# Minibinder variants against a bacterial cytochrome c domain-containing protein

Target sequence: MKIPVTMGLALALLLACPSSRAQTQGPQGAELAERLGCLACHALNGHGGKLAAPLDGVGARLPPRELAIAIAYPRQRHPRAKMPSYAYLPPMEQAALVKYLEGLK

Starting binder, 86 residues: MEEIEKFLEEFSEEDFENFLSGNDFYYRIAFFEQAEILRDMYKDASEEEKKDIRESFRILLKAMAKLLLENGKYEEYEKVMKMLKQ

The binder's third and fourth helices met a site spanning target Glu34 to Ala40, Gly48 to Leu51, and Lys82 to Pro90. All structures and outcomes here were computed, and none was measured. Each variant was built on and compared with the template, the best design up to that point.

## Phe25Tyr and Gln34Met

Binder Phe25 had no stable target contact, while Gln34 hydrogen-bonded to the backbone of target Leu36 and lay against Pro84. Predicted affinity fell. Tyr25 stayed off the target, and Met34 rested on Gly37 and Pro84 without the hydrogen bond. Methionine may suit this backbone-lined spot poorly, though neither change was tested alone.

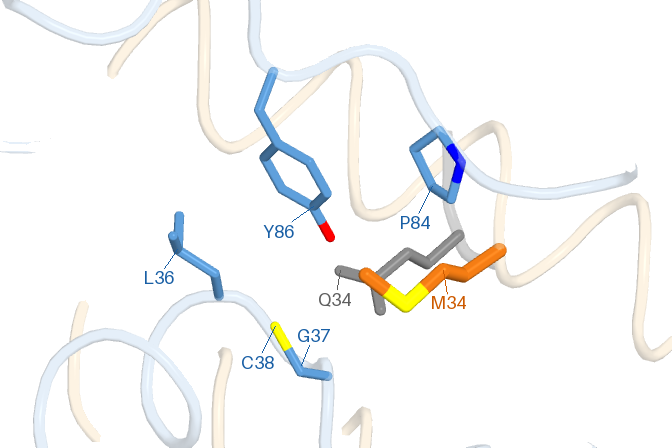
Gln34Met near target Leu36, Gly37 and Pro84, with the old side chain gray, the new one orange and target residues blue. Here and below, any dashes link polar atoms that lie close in one sampled model; some don't hold up in repeat predictions, and the text doesn't count them.

## Phe31Tyr and Ala63Thr

Binder Phe31 only grazed target Arg35, and Ala63 grazed Glu34 and Gly37. The variant outperformed the starting design in silico and became the template.

Tyr31 hydrogen-bonded to the Arg35 backbone and lay against Arg35 and Leu36. Thr63 also met Arg35, and binder Tyr27 gained a hydrogen bond to it. Enclosing this arginine more fully probably helped, despite binder Asp24 now sitting near the like charge of target Glu93.

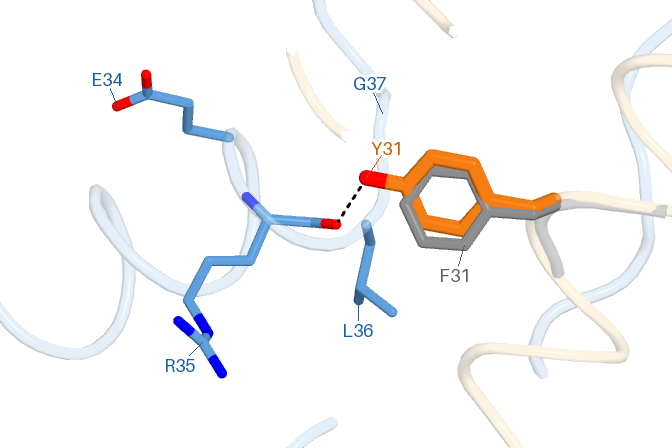
Phe31Tyr beside target Arg35 and Leu36.

## Ser56Tyr and Ile59Val

Binder Ser56 hydrogen-bonded to the backbone of target Ala40 and touched Leu51, while Ile59 covered Ala40 and Gly48. Predicted affinity fell sharply. The complex could not be modelled reliably, leaving the new contacts unknown. A tyrosine ring plausibly could not fit where serine had approached the backbone so closely.

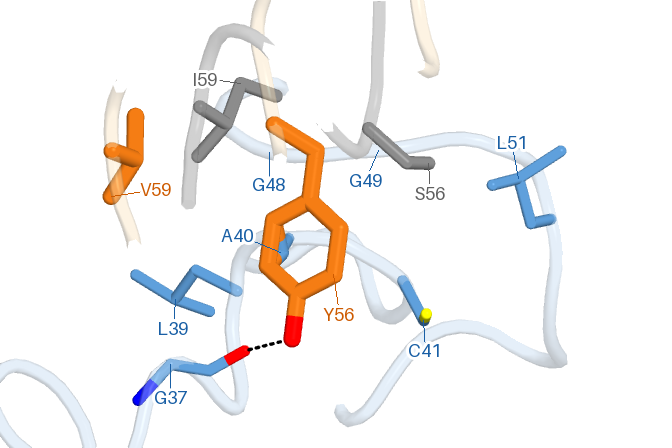
Ser56Tyr and Ile59Val near target Ala40, Gly48 and Leu51.

## Tyr31Trp and Ile59Val

The template's Tyr31 engaged target Arg35 and Leu36, and its Ile59 met Ala40 and Gly48. This pair underperformed in silico. Trp31 kept the backbone hydrogen bond but lost the packing, and binder Tyr27 lost its bond to Arg35. Val59 touched Leu39 and Ala40 but no longer Gly48. A poorer fit at either position could be responsible.

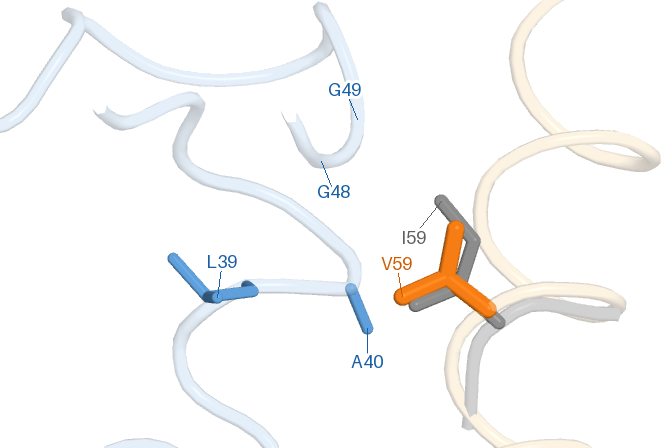
Ile59Val near target Leu39, Ala40 and Gly48.

## Tyr27Trp and Asp52Gln

Binder Tyr27 hydrogen-bonded to target Arg35 and leaned on Arg35 and Leu36, whereas Asp52 just brushed Lys50 and Leu51. The result was a fall in predicted affinity. Gln52 remained peripheral, but Trp27 hardly reached Arg35, and binder Tyr31 lost Leu36. The larger ring probably disturbed the fit of both aromatic residues.

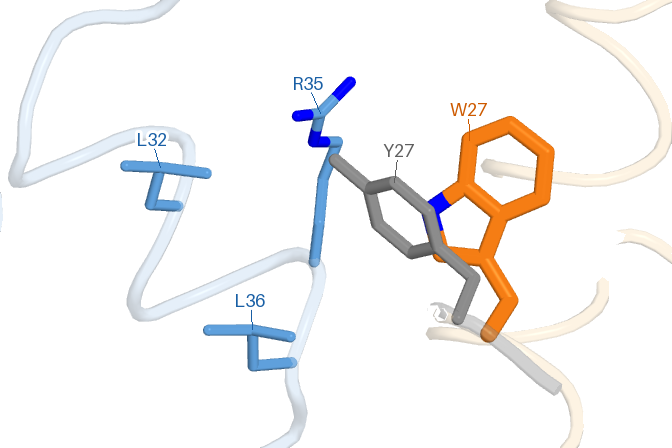
Tyr27Trp beside target Arg35 and Leu36.

## Tyr31Phe and Glu75Lys

Binder Tyr31 held the backbone of target Arg35, while Glu75 had no lasting target contact. Predicted affinity dropped. Lys75 also stayed clear, and Phe31 only skimmed Arg35, Leu36 and Gly37. Phenylalanine lacks the hydroxyl that likely anchored the ring, although the charge reversal at position 75 may also have mattered.

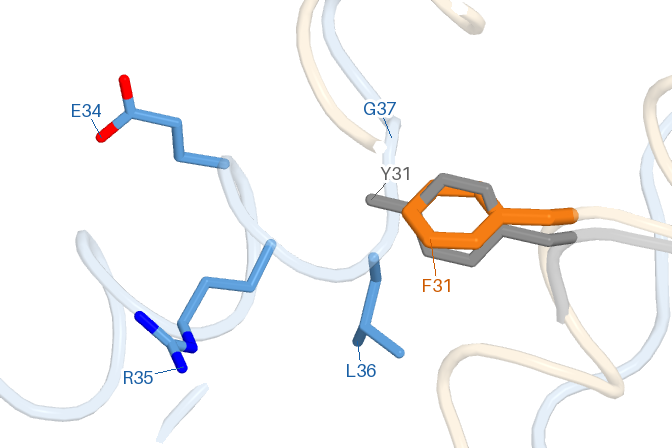
Tyr31Phe near target Arg35, Leu36 and Gly37.

## Gln34Met and Glu70Tyr

Binder Gln34 bonded to the backbone of target Leu36 and touched Gly37 and Pro84, and Glu70 formed a salt bridge with Arg35. In silico, the variant underperformed. Met34 kept only the packing, Tyr70 made slight contact with Arg35, and binder Tyr27 lost its bond to that arginine. Either methionine or a bulky ring near Arg35 may have been the cost.

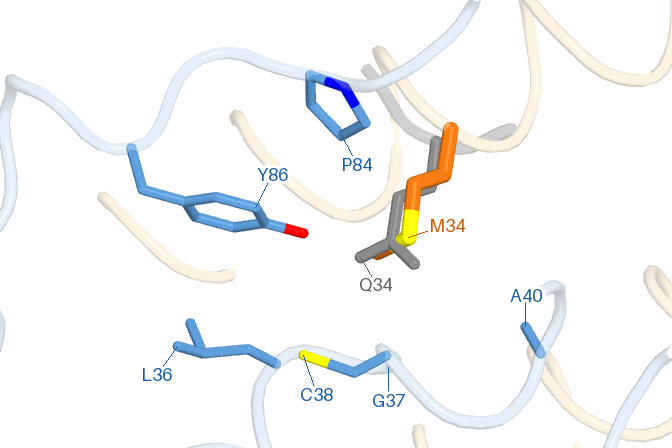
Gln34Met near target Leu36, Gly37 and Pro84.

## Tyr26Phe and Leu67Phe

Binder Tyr26 lay along target Tyr88, Leu89 and Pro90 and hydrogen-bonded to Glu93, while Leu67 touched Arg35. Predicted affinity was about unchanged, and the template stayed. Phe26 kept the first three neighbors but lost Glu93, and Phe67 left the interface. The tyrosines at binder positions 27 and 31 also loosened their hold on Arg35, so the contacts do not explain the level result.

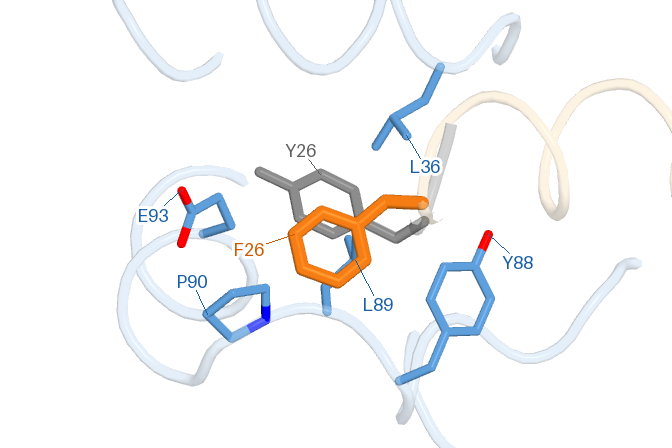
Tyr26Phe near target Tyr88, Leu89, Pro90 and Glu93.

## Leu38Gly and Asp52Tyr

Both binder residues were marginal, with Leu38 brushing target Cys41 and Leu51, and Asp52 brushing Lys50 and Leu51. The changes lowered predicted affinity. Tyr52 settled against Lys50, while Gly38 made no stable contact. Glycine tends to destabilize helices, and removing an acid near a lysine may also have hurt.

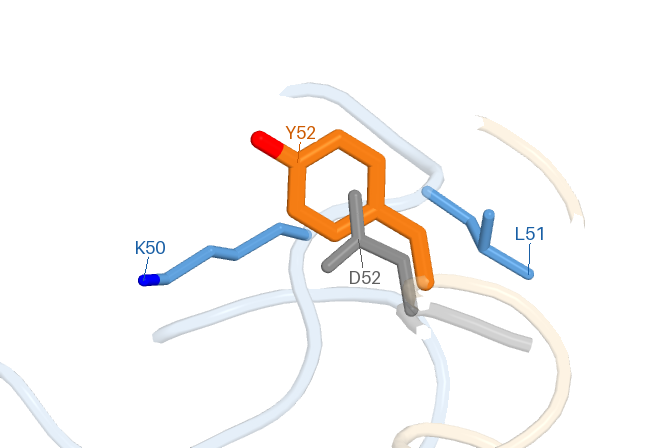
Asp52Tyr beside target Lys50 and Leu51.

## Gln34Thr and Glu70Asp

Binder Gln34 supplied the hydrogen bond to target Leu36, and Glu70 the salt bridge to Arg35. The variant roughly matched the template in silico and was not kept. Thr34 only grazed Pro84 and Tyr86, and the shorter Asp70 no longer reached the target. Neither polar interaction therefore seemed essential.

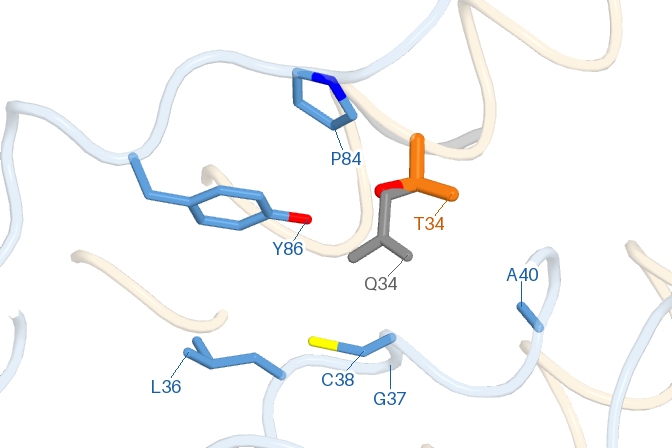
Gln34Thr near target Leu36, Pro84 and Tyr86.

## Met41Val and Ile53Gln

Binder Met41 rested on target Leu51 and Lys82, and Ile53 on Leu51. Predicted affinity held about level, so the template remained. Val41 retained only Lys82, while Gln53 still met Leu51. This edge of the interface appeared to tolerate smaller or more polar side chains.

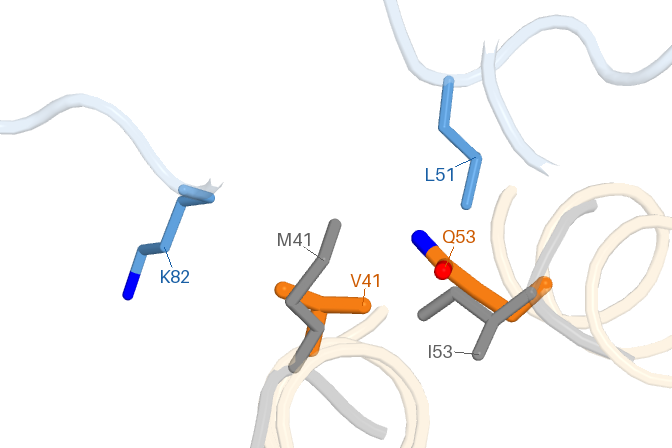
Met41Val and Ile53Gln beside target Leu51 and Lys82.

## Gln34Lys and Leu60Phe

Binder Gln34 contacted target Leu36, Gly37 and Pro84, and Leu60 sat against Ala40. Together, the changes underperformed in silico. Lys34 kept the Leu36 hydrogen bond and added one to Tyr86, but lost Pro84. Phe60 hardly met Ala40, suggesting that a rigid ring fitted there less well than leucine.

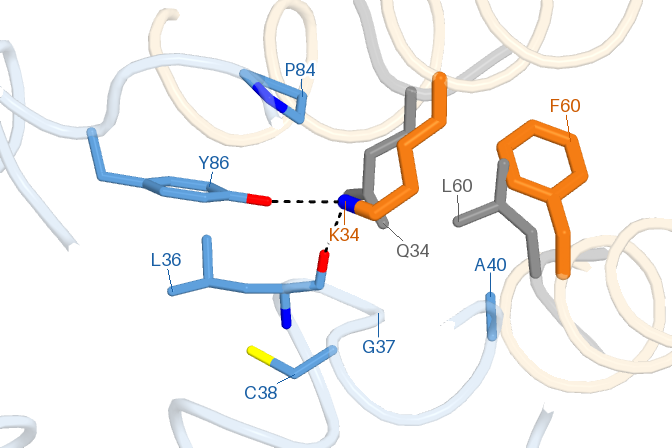
Gln34Lys and Leu60Phe near target Leu36, Ala40, Pro84 and Tyr86.

## Tyr31Glu and Glu70Trp

Binder Tyr31 and Glu70 both held target Arg35, through its backbone and its charge respectively. A large fall in predicted affinity followed. Neither Glu31 nor Trp70 kept a stable target contact, and binder Tyr26 lost Glu93. Stripping these partners from Arg35 at once probably undermined the site, and the new acid did not substitute for the ring.

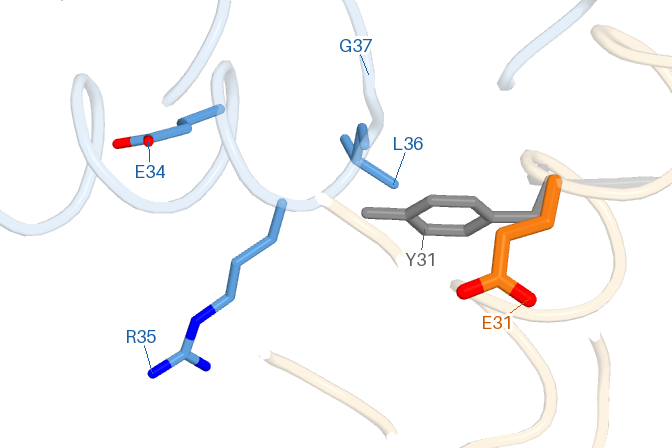
Tyr31Glu near target Arg35 and Leu36.

## Asn23Met and Glu33Leu

Binder Asn23, in a loop, lightly touched target Arg35, and Glu33 lay against Pro84. Predicted affinity declined. Met23 made no lasting contact, and Leu33 still met Pro84. Binder Tyr26 gained a backbone hydrogen bond to Tyr88 while Ile37 lost Met83, a mixed picture that gave no clear cause.

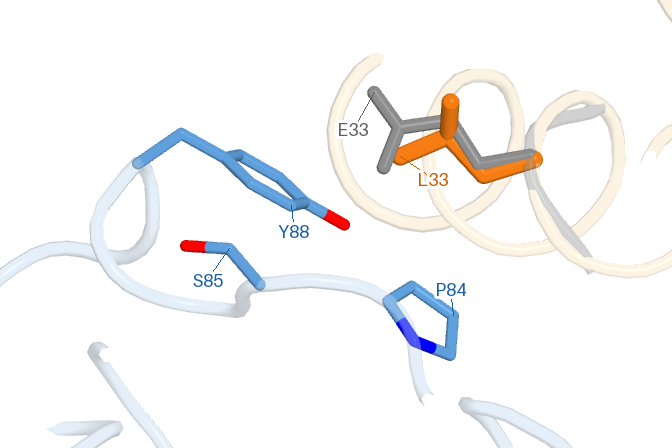
Glu33Leu near target Pro84 and Tyr88.

## Asp52Trp and Ile59Val

Binder Asp52 skirted target Lys50 and Leu51, and Ile59 spanned Ala40 and Gly48. This variant underperformed the template in silico. Trp52 gained packing against Leu51, but Val59 reached only Ala40. Valine may be too short here, although every replacement of Asp52 had also accompanied a decline.

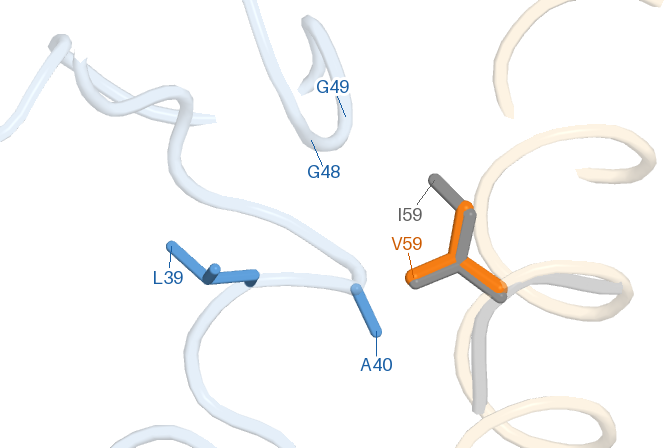
Ile59Val near target Ala40 and Gly48.

## Tyr31Phe and Leu60Phe

Binder Tyr31 engaged target Arg35 and Leu36, and Leu60 touched Ala40. With both replaced, predicted affinity fell. Phe31 made only glancing contact with Arg35, as did Phe60 with Ala40, and binder Tyr26 lost Glu93. Both rings had fitted loosely before, so both may have contributed.

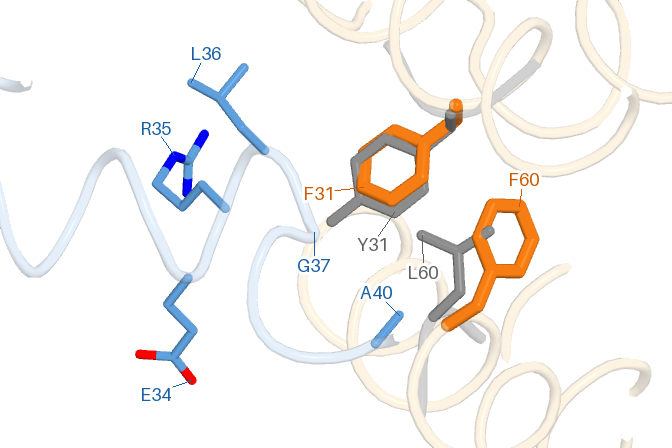
Tyr31Phe and Leu60Phe near target Arg35, Leu36 and Ala40.

## Tyr26Lys and Gln34Thr

Binder Tyr26 lay along target Tyr88, Leu89 and Pro90 and hydrogen-bonded to Glu93, while Gln34 bonded to the Leu36 backbone. Predicted affinity rose, and the variant became the template.

Lys26 formed a salt bridge with Glu93, still lay against Tyr88 and Leu89, and made a backbone hydrogen bond to Tyr88. Binder Asp24 was no longer close to Glu93. Thr34 again only grazed Pro84 and Tyr86. Lysine's long carbon chain and charged tip make it the likelier source of the gain, but it was never tested alone.

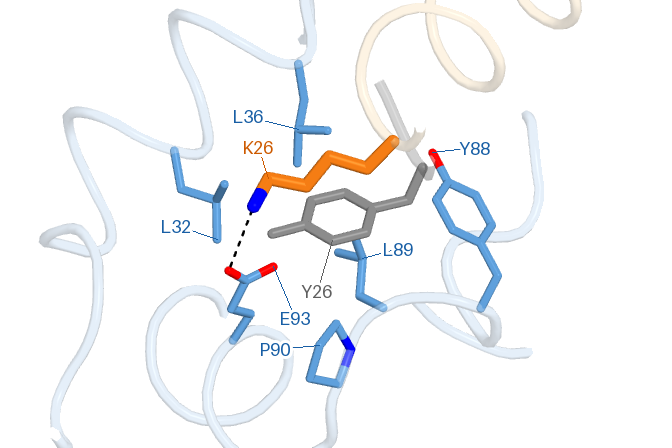
Tyr26Lys near target Tyr88, Leu89 and Glu93.

## Final design

The best design carried Tyr26Lys, Phe31Tyr, Gln34Thr and Ala63Thr. It far outperformed the starting binder in silico, and its interface was predicted with confidence.

Final sequence: MEEIEKFLEEFSEEDFENFLSGNDFKYRIAYFETAEILRDMYKDASEEEKKDIRESFRILLKTMAKLLLENGKYEEYEKVMKMLKQ

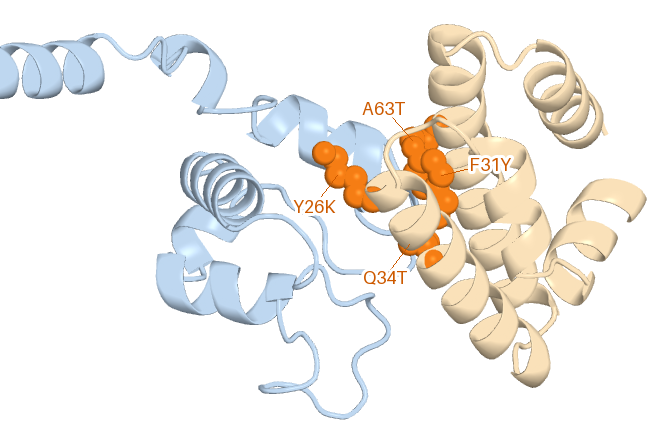
The final complex, with the target pale blue, the binder pale orange and the changed side chains as orange spheres.

## What the predictions favor

The predictions favor a binder that surrounds target Arg35 and Leu36. Tyrosines at binder positions 27 and 31 supplied both packing and hydrogen bonds there, supported by Thr63. At position 26, the favored side chain was lysine, which could lie along target Tyr88 and Leu89 and pair with Glu93.

Around target Ala40, the preferred binder residues were a small, hydrogen-bonding Ser56 and aliphatic Ile59 and Leu60. Binder Ile37 on target Lys82 to Pro84 and the Lys66 salt bridge to target Glu34 persisted but were never varied. Binder positions 41, 53 and 67 appeared more forgiving, as did threonine at 34 and aspartate at 70.

Changes to avoid, with the caveat that all were tested in pairs, include replacing either Tyr27 or Tyr31, placing rings at 52, 56, 60 or 70, shortening Ile59, and introducing methionine at 34 or glycine at 38. Added bulk often brought less contact in these models, so close fit and a matching polar group mattered more than size.